# Mutations in a minibinder against a Crp/Fnr family regulator

The target is a Crp/Fnr family transcriptional regulator from Oscillospiraceae.

Target sequence: MEPNSFHFTAPAAGWSVLAQGQSLHTVPHGHILYLQGEAGHCFYYLKKGRVRIFLISNEGTEKTVTEREPGSIFGEASFLDGEPRTTCARTLTDCEIAVIGREQLTALFRRDPSFALQMLQTLAKTVRMLSEQLDTVSFLSADRRLANILFSLAAADGTICRSQEDLGALAGVTRITVNRILHTFVQKGWVALRYRSITLTNRPALAAFAAG

Starting binder: SEISDIIKDYEKALEKLKKIATSEDIKKKVDKISKKFKKFKKSSKSDFNDDDLLILFIFLLLLIFYIEYFLNQ

Predicted structure:
């Protein structure tokens, strides 16, 4: 079971700041907070308790999408994108919840503009950290894309006579990135590089890698 | 300015996500937010009031969630 974790190593671990100065509501277990199809004018910070995010199955039973623990937010999608709720939310325990809407955020920003700026800077730091993770994933996914491109271009004898610049255009990366990936494939014994040509030297291994 | 730096961080990350997002679901989300952000930038150039700060907050949060959604595919 792999958790769908929101990375709390980033400055976003300060979600409690969204509840600062907000009234906390005590909500008993079993309470429906929102239903699919409703307008979502707020989101929630969960200080205490647990909440289930769910759908109603064809058989009329709850199908759990995820469960929220203290320190997390939920219901943010509708608030942020302006679309109706796509899921339902129900308390699993007695909960303490802050209700966060546009008025509450505007009031927070008016009350303390320098703190509002600090919050924005913290989110920007989170964006920078996630941007680095995108670079890593882009390299990894590009390597699988390049492997597939090499298979599609290979002649019957396993050779590819295309420039690294052309391969970069096909894979959506720079020539430098293609070169790095190709040298990784050489180190693994999957390809051999010669002047203006690439030869597949272990098709089964490269195919297994390309398939993921 | 500090707001200008935040906008630069936002735009840099958004462009990276646009480049590597392959599913139609993520592409639609990213295209929509990108168009809305361009309109926001043009309309807010000289004076950032409370509404502009809130709108920027919403854009940053949306981008964070879209990147994390992509990374957890």

All structures and binding outcomes here are predictions drawn from computed models, not measurements.

## Trial 1: Ala13Leu/Ile67Met

Ala13, in binder helix 1, grazes target Val127, Ser131 and Leu134, while Ile67, in helix 3, rests against target Leu130 and Leu134. The pair gives a predicted loss against the starting design.

Leu13 meets target Val127, Leu130 and Ser131, and Met67 keeps the old contacts. Binder Asp9 and Lys16 lose some packing, so the larger leucine may displace helix 1.

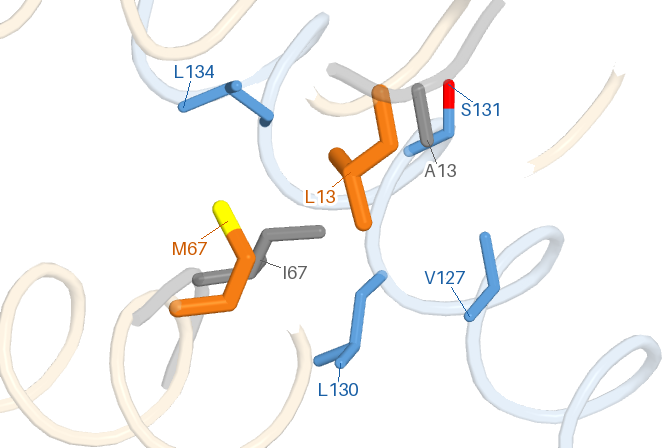
Ala13Leu/Ile67Met by target Val127, Leu130, Ser131 and Leu134, with old side chains gray, new ones orange and target residues blue. In every panel, a dashed line is a polar contact in that particular model; some don't hold up in repeat predictions, and the text doesn't count them.

## Trial 2: Ile58Leu/Leu62Glu

Both helix 3 residues contact Leu80 in a target loop. The mutant scores above the starting design and becomes the best design so far.

Leu58 reaches target Phe79 as well as Leu80, while Glu62 only brushes Ala77 and Leu80. Binder Phe59 now meets Leu80, and Leu61 trades it for target Ile73. Helix 3 may sit better against the loop, though neither mutation can be credited alone.

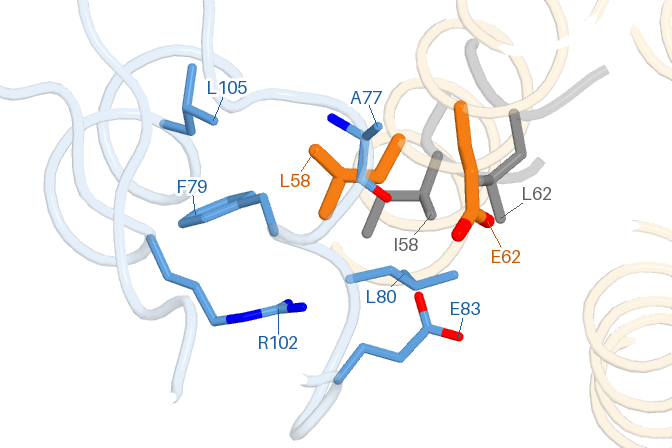
Ile58Leu/Leu62Glu near target Ala77, Phe79 and Leu80.

## Trial 3: Ile6Val/Tyr10Val

In helix 1, Ile6 lies against target Leu120, Gln121 and Ala124, and Tyr10 skims Val127. The substitution is computed to be unfavorable relative to the best design so far.

Val6 retains only Ala124, Val10 has no lasting contact, and binder Lys16 loses its hydrogen bond to target Ser131. The smaller side chains probably leave this target helix less well covered.

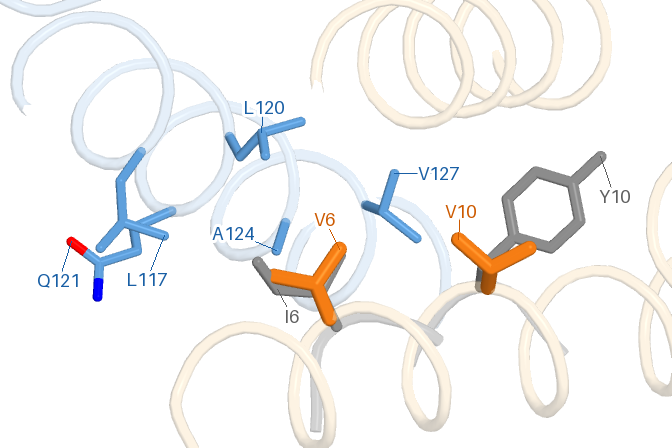
Ile6Val/Tyr10Val beside target Leu120, Gln121, Ala124 and Val127.

## Trial 4: Asp25Asn/Leu58Val

Asp25, in helix 2, makes no persistent target contact, whereas Leu58 touches target Phe79 and Leu80. The prediction is essentially unchanged, and the pair is not kept.

Asn25 also stays clear of the target, and Val58 holds only Phe79. New contacts, including binder Leu54 with target Arg102, may offset that and the lost salt bridge between binder Asp51 and target Arg110.

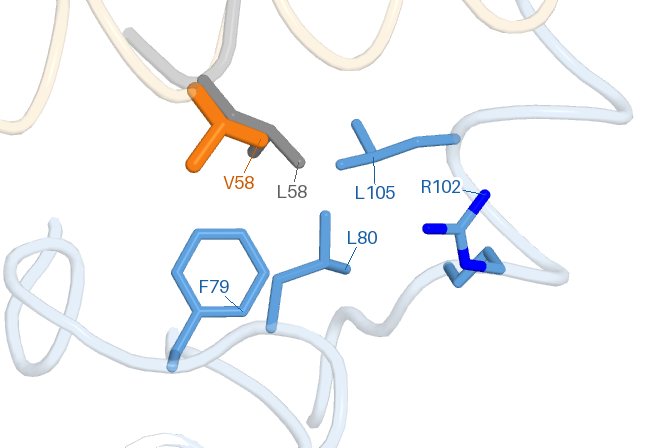
Leu58Val near target Phe79, Leu80, Arg102 and Leu105.

## Trial 5: Glu62Met/Glu68Gln

Glu62 lightly touches target Ala77 and Leu80. Glu68, late in helix 3, contacts target Phe6, His7, Phe8 and Leu130 and hydrogen-bonds to the Phe8 backbone. The result is a predicted loss.

Met62 settles on Leu80, while Gln68 gives up Phe6 and His7 and moves its hydrogen bond to the target Thr9 backbone. Binder Phe59 and Leu61 also lose contacts, perhaps outweighing what methionine adds.

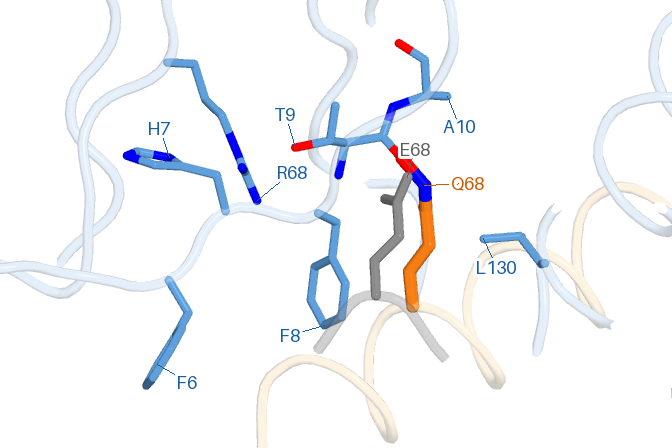
Glu68Gln by target Phe6, His7, Phe8, Thr9 and Leu130.

## Trial 6: Asp51Arg/Phe57Glu

In helix 3, Asp51 forms a salt bridge with target Arg110, and Phe57 sits among target Phe109, Met119, Leu120 and Leu123. This variant scores far below the best design so far.

Arg51 leaves the interface, and Glu57 keeps the same hydrophobic neighbors. Burying a carboxylate there is probably costly, and the charge reversal near Arg110 may add to the penalty.

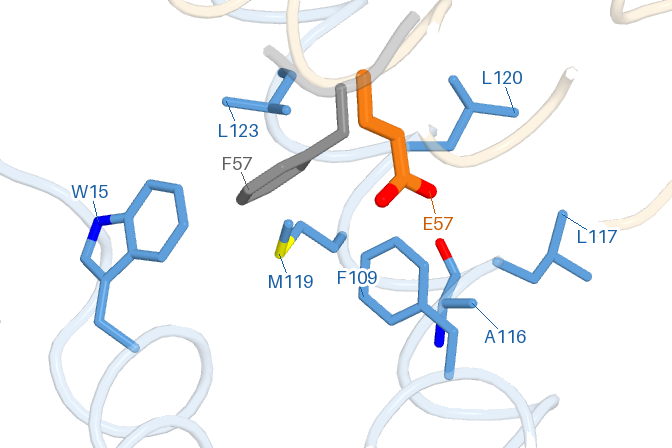
Phe57Glu among target Phe109, Met119, Leu120 and Leu123.

## Trial 7: Phe59Ser/Leu61Val

Binder Phe59 leans on target Leu80, and Leu61 contacts target Trp15, Ile73, Glu76 and Leu123. Shortening both is computed to be unfavorable.

Ser59 makes no stable contact, and Val61 touches just Trp15 and Leu80. The likely cost is lost hydrophobic burial, at either position or both.

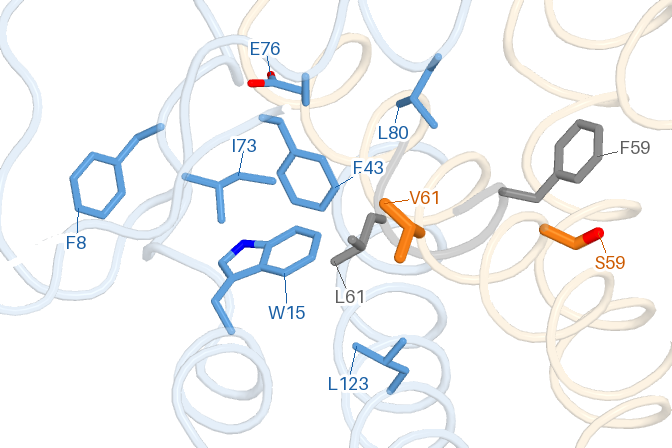
Phe59Ser/Leu61Val near target Trp15, Ile73, Leu80 and Leu123.

## Trial 8: Ile6Val/Tyr69Thr

Binder Ile6 covers target Leu120, Gln121 and Ala124, while Tyr69, in helix 3, lies on the target strand residues Leu55 and Val65. The design scores below the best so far.

Val6 again keeps only Ala124, and Thr69 no longer reaches the strands. Two losses containing Val6 suggest that it is too small, although its partner mutation also removes contact each time.

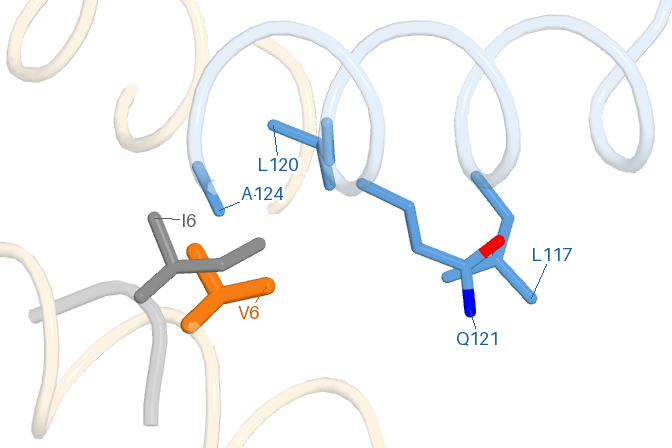
Ile6Val beside target Leu120, Gln121 and Ala124.

## Trial 9: Asp50Ser/Glu62Asp

Asp50, early in helix 3, rests against target Arg110, and Glu62 sits loosely by target Ala77 and Leu80. The variant scores level with the best design so far and is set aside.

Ser50 preserves the Arg110 contact, and Asp62 hydrogen-bonds to the target Ser78 backbone. Position 50 appears not to need a charge, and position 62 seems to accept either acid.

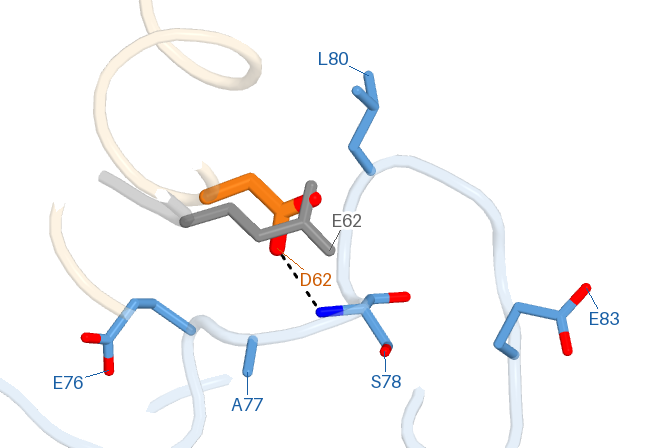
Glu62Asp near target Ala77, Ser78 and Leu80.

## Trial 10: Asp9Glu/Leu17Tyr

On helix 1, Asp9 makes a salt bridge with target Arg128, and Leu17 touches target Leu134. A predicted loss follows.

Glu9 maintains the salt bridge and Tyr17 still meets Leu134, so the contacts do not explain the outcome.

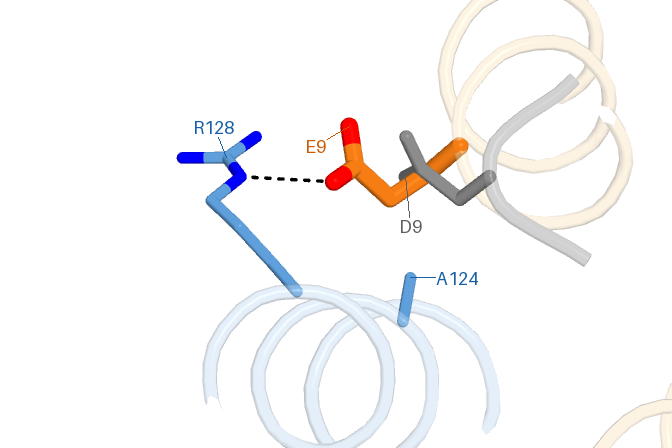
Asp9Glu by target Ala124 and Arg128.

## Trial 11: Asp50Ser/Leu60Gln

Binder Asp50 contacts target Arg110, and Leu60, midway along helix 3, lies against target Leu120 and Leu123. The pair brings a predicted gain and, added to Ile58Leu/Leu62Glu, forms the new best design so far.

Ser50 stays on Arg110. Gln60 keeps both leucine contacts and adds a hydrogen bond to the Leu120 backbone, although binder Glu68 loses its bond to target Phe8. Since Ser50 appeared in a neutral pair, Gln60 is the likelier contributor, but it is never tested alone.

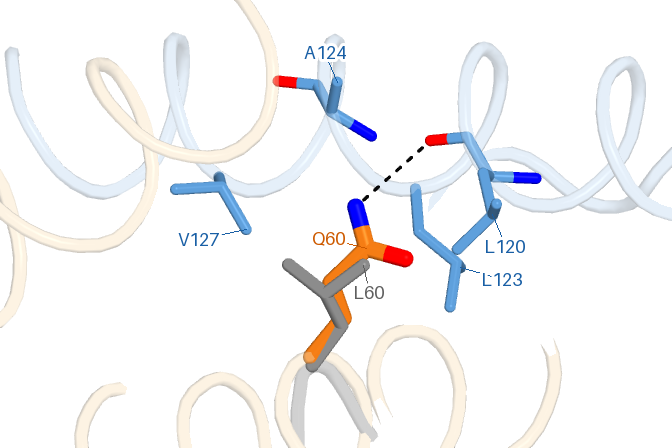
Leu60Gln beside target Leu120, Leu123, Ala124 and Val127.

## Trial 12: Asp9Ala/Glu68Arg

Binder Asp9 pairs with target Arg128, and Glu68 now contacts only target Leu130. The mutations are computed to be strongly unfavorable against the updated best design.

Ala9 touches Arg128 without a salt bridge, and Arg68 hydrogen-bonds to target Thr9 while staying on Leu130. Binder Lys36 loses its salt bridge to target Asp81. The new positive charge may be poorly placed near the target's own Arg68.

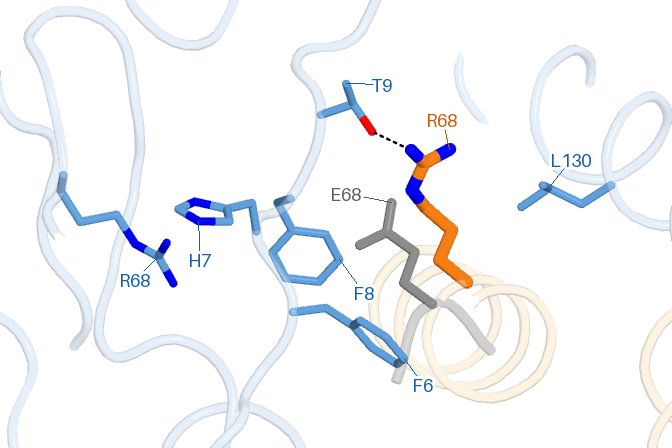
Binder Glu68Arg near target Phe8, Thr9, Arg68 and Leu130.

## Trial 13: Ile6Phe/Ile67Met

Binder Ile6 contacts target Leu120, Gln121 and Ala124, and Ile67 contacts Leu130 and Leu134. Little changes in the prediction, so the best design stands.

Binder Phe6 preserves the isoleucine's contacts, and Met67 adds target Val127. Both sites seem to tolerate these hydrophobic replacements, which points tentatively to Leu13 as the liability in trial 1.

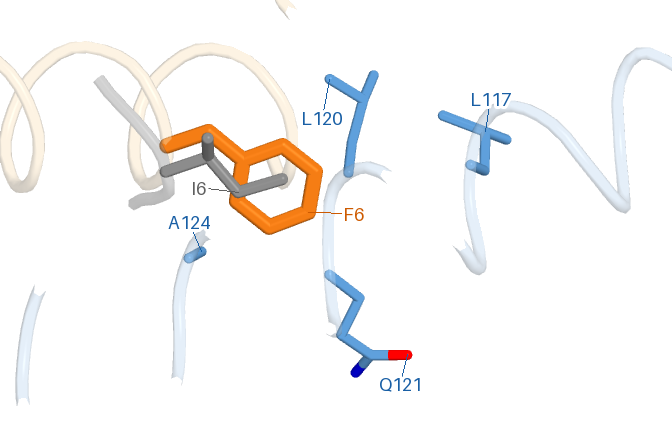
Ile6Phe beside target Leu117, Leu120, Gln121 and Ala124.

## Trial 14: Gln60Asn/Glu68Thr

Binder Gln60 spans target Leu120 and Leu123 and bonds to the Leu120 backbone, while Glu68 touches target Leu130. A large predicted loss results.

Asn60 releases Leu120 and bonds to the Leu123 backbone instead, and Thr68 only grazes target Thr9 and Leu130. The salt bridges from binder Lys32 and Lys36 also disappear. Asparagine may be too short to combine packing with hydrogen bonding as glutamine does, though Thr68 could share the cost.

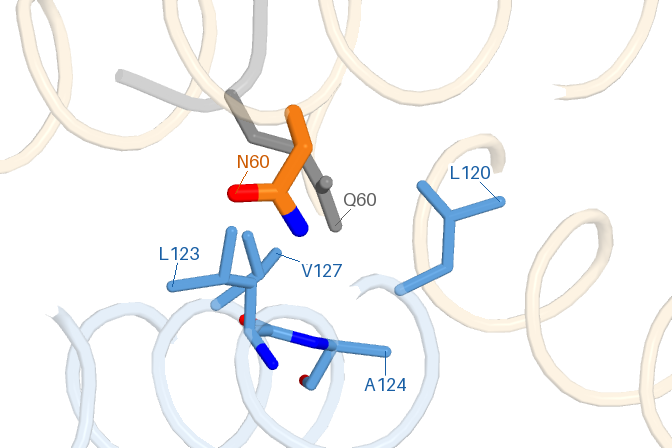
Gln60Asn by target Leu120, Leu123 and Val127.

## Trial 15: Lys32Arg/Leu56Arg

Lys32, in helix 2, forms a salt bridge with target Glu83, and Leu56, in helix 3, rests on target Leu120. The mutant scores far below the best design so far.

Arg32 touches target Asp81 but forms no salt bridge. Arg56 stays on Leu120, while binder Ile6 loses Leu120 and Gln121. A bulky charge on this hydrophobic patch plausibly pushes helix 1 aside.

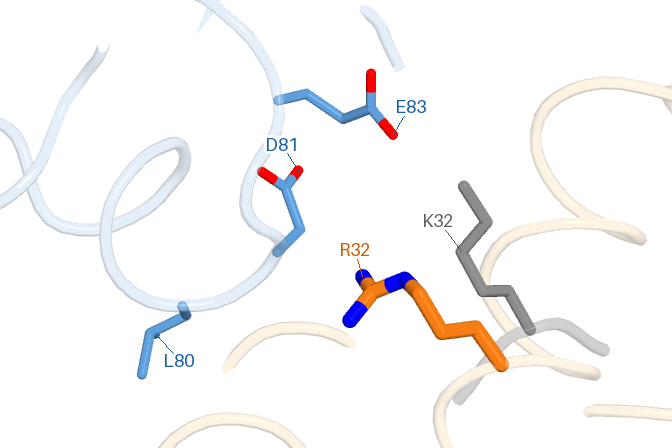
Lys32Arg near target Leu80, Asp81 and Glu83.

## Trial 16: Asp51Glu/Leu61Asn

Binder Asp51 pairs with target Arg110, and Leu61 nestles among target Trp15, Ile73, Glu76 and Leu123. This combination is computed to be strongly unfavorable.

Glu51 merely brushes target Thr106, and Asn61 retains only Glu76. The Arg110 bridge also vanished in neutral trial 4, so the lost hydrophobic packing at position 61 is the likelier cause.

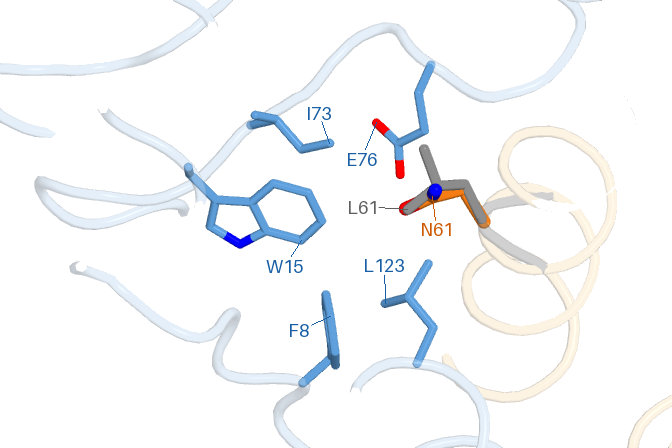
Leu61Asn among target Trp15, Ile73, Glu76 and Leu123.

## Trial 17: Asp9Ala/Ile67Val

Binder Asp9 bridges to target Arg128, and Ile67 lies on target Leu130 and Leu134. The predicted effect is neutral, and neither mutation is carried forward.

Ala9 loses the salt bridge, Val67 keeps both leucine contacts, and binder Glu68 regains its bond to the target Phe8 backbone. The bridge appears dispensable, which implicates Glu68Arg in the loss in trial 12.

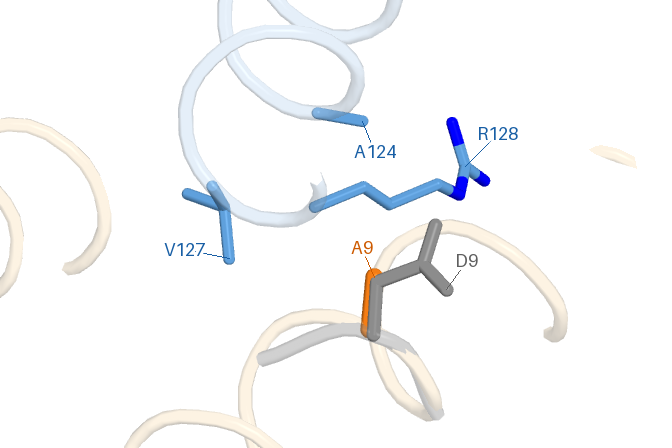
Asp9Ala near target Ala124, Val127 and Arg128.

## Trial 18: Tyr10Trp/Glu68Phe

Binder Tyr10 has only slight contact with target Val127, and Glu68 touches target Leu130. With these aromatic replacements, the design scores below the best so far.

Trp10 engages Val127, and Phe68 exchanges Leu130 for target Phe8. Binder Lys32 and Lys36 lose their salt bridges, and Phe57 loses target Trp15, so the added bulk may shift the binder.

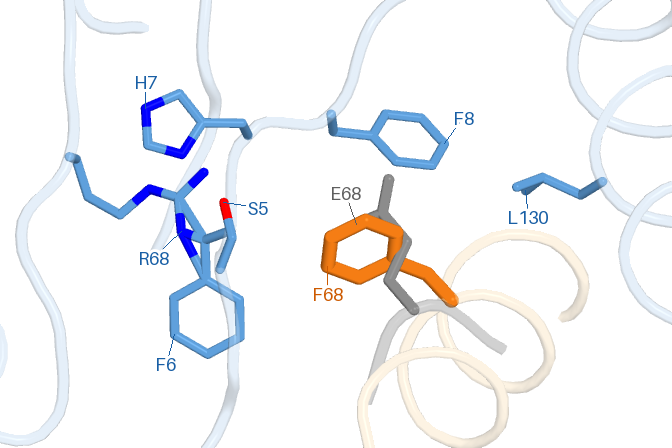
Glu68Phe near target Phe6, Phe8, Arg68 and Leu130.

## Final design

The best design overall comes from trial 11 and carries Asp50Ser/Ile58Leu/Leu60Gln/Leu62Glu. It scores far above the starting design, with a confidently predicted interface.

Final sequence: SEISDIIKDYEKALEKLKKIATSEDIKKKVDKISKKFKKFKKSSKSDFNSDDLLILFLFQLELIFYIEYFLNQ

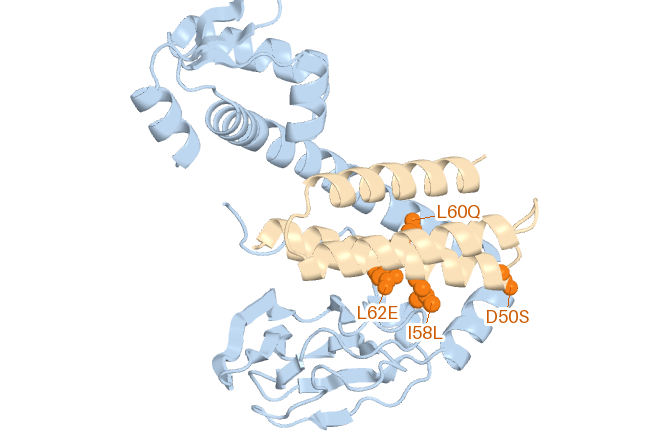
The final complex, with the target pale blue, the binder pale orange and side chains that differ from the start as orange spheres.

## What the predictions favor

The predictions favor a largely hydrophobic helix 3 laid along the target helix bearing Leu120, Leu123, Leu130 and Leu134. Because mutations come in pairs, preferences at single positions remain inferences.

At the center, the favored binder residues are Phe57 against target Phe109 and Met119, Leu61 against Trp15 and Ile73, and Leu56 against Leu120. Position 60 suits glutamine, which is long enough to pack while bonding to the target backbone. Binder Phe59 and Tyr69 extend coverage to target Leu80 and to Leu55 and Val65, respectively. On helix 1, position 6 suits isoleucine or phenylalanine, and position 13 appears best kept small.

Among polar residues, the models favor an acid at binder position 62 and glutamate at 68, where every replacement accompanies a predicted loss. They also favor retaining the salt bridges from binder Lys32 and Lys36 to target Glu83 and Asp81. Binder position 58 tolerates valine, 67 valine or methionine, and 9 and 50 seem not to need their charges.

The changes to avoid, on these predictions, are charges at binder positions 56 and 57, a small or polar residue at 61, asparagine at 60, valine at 6 and arginine at 68.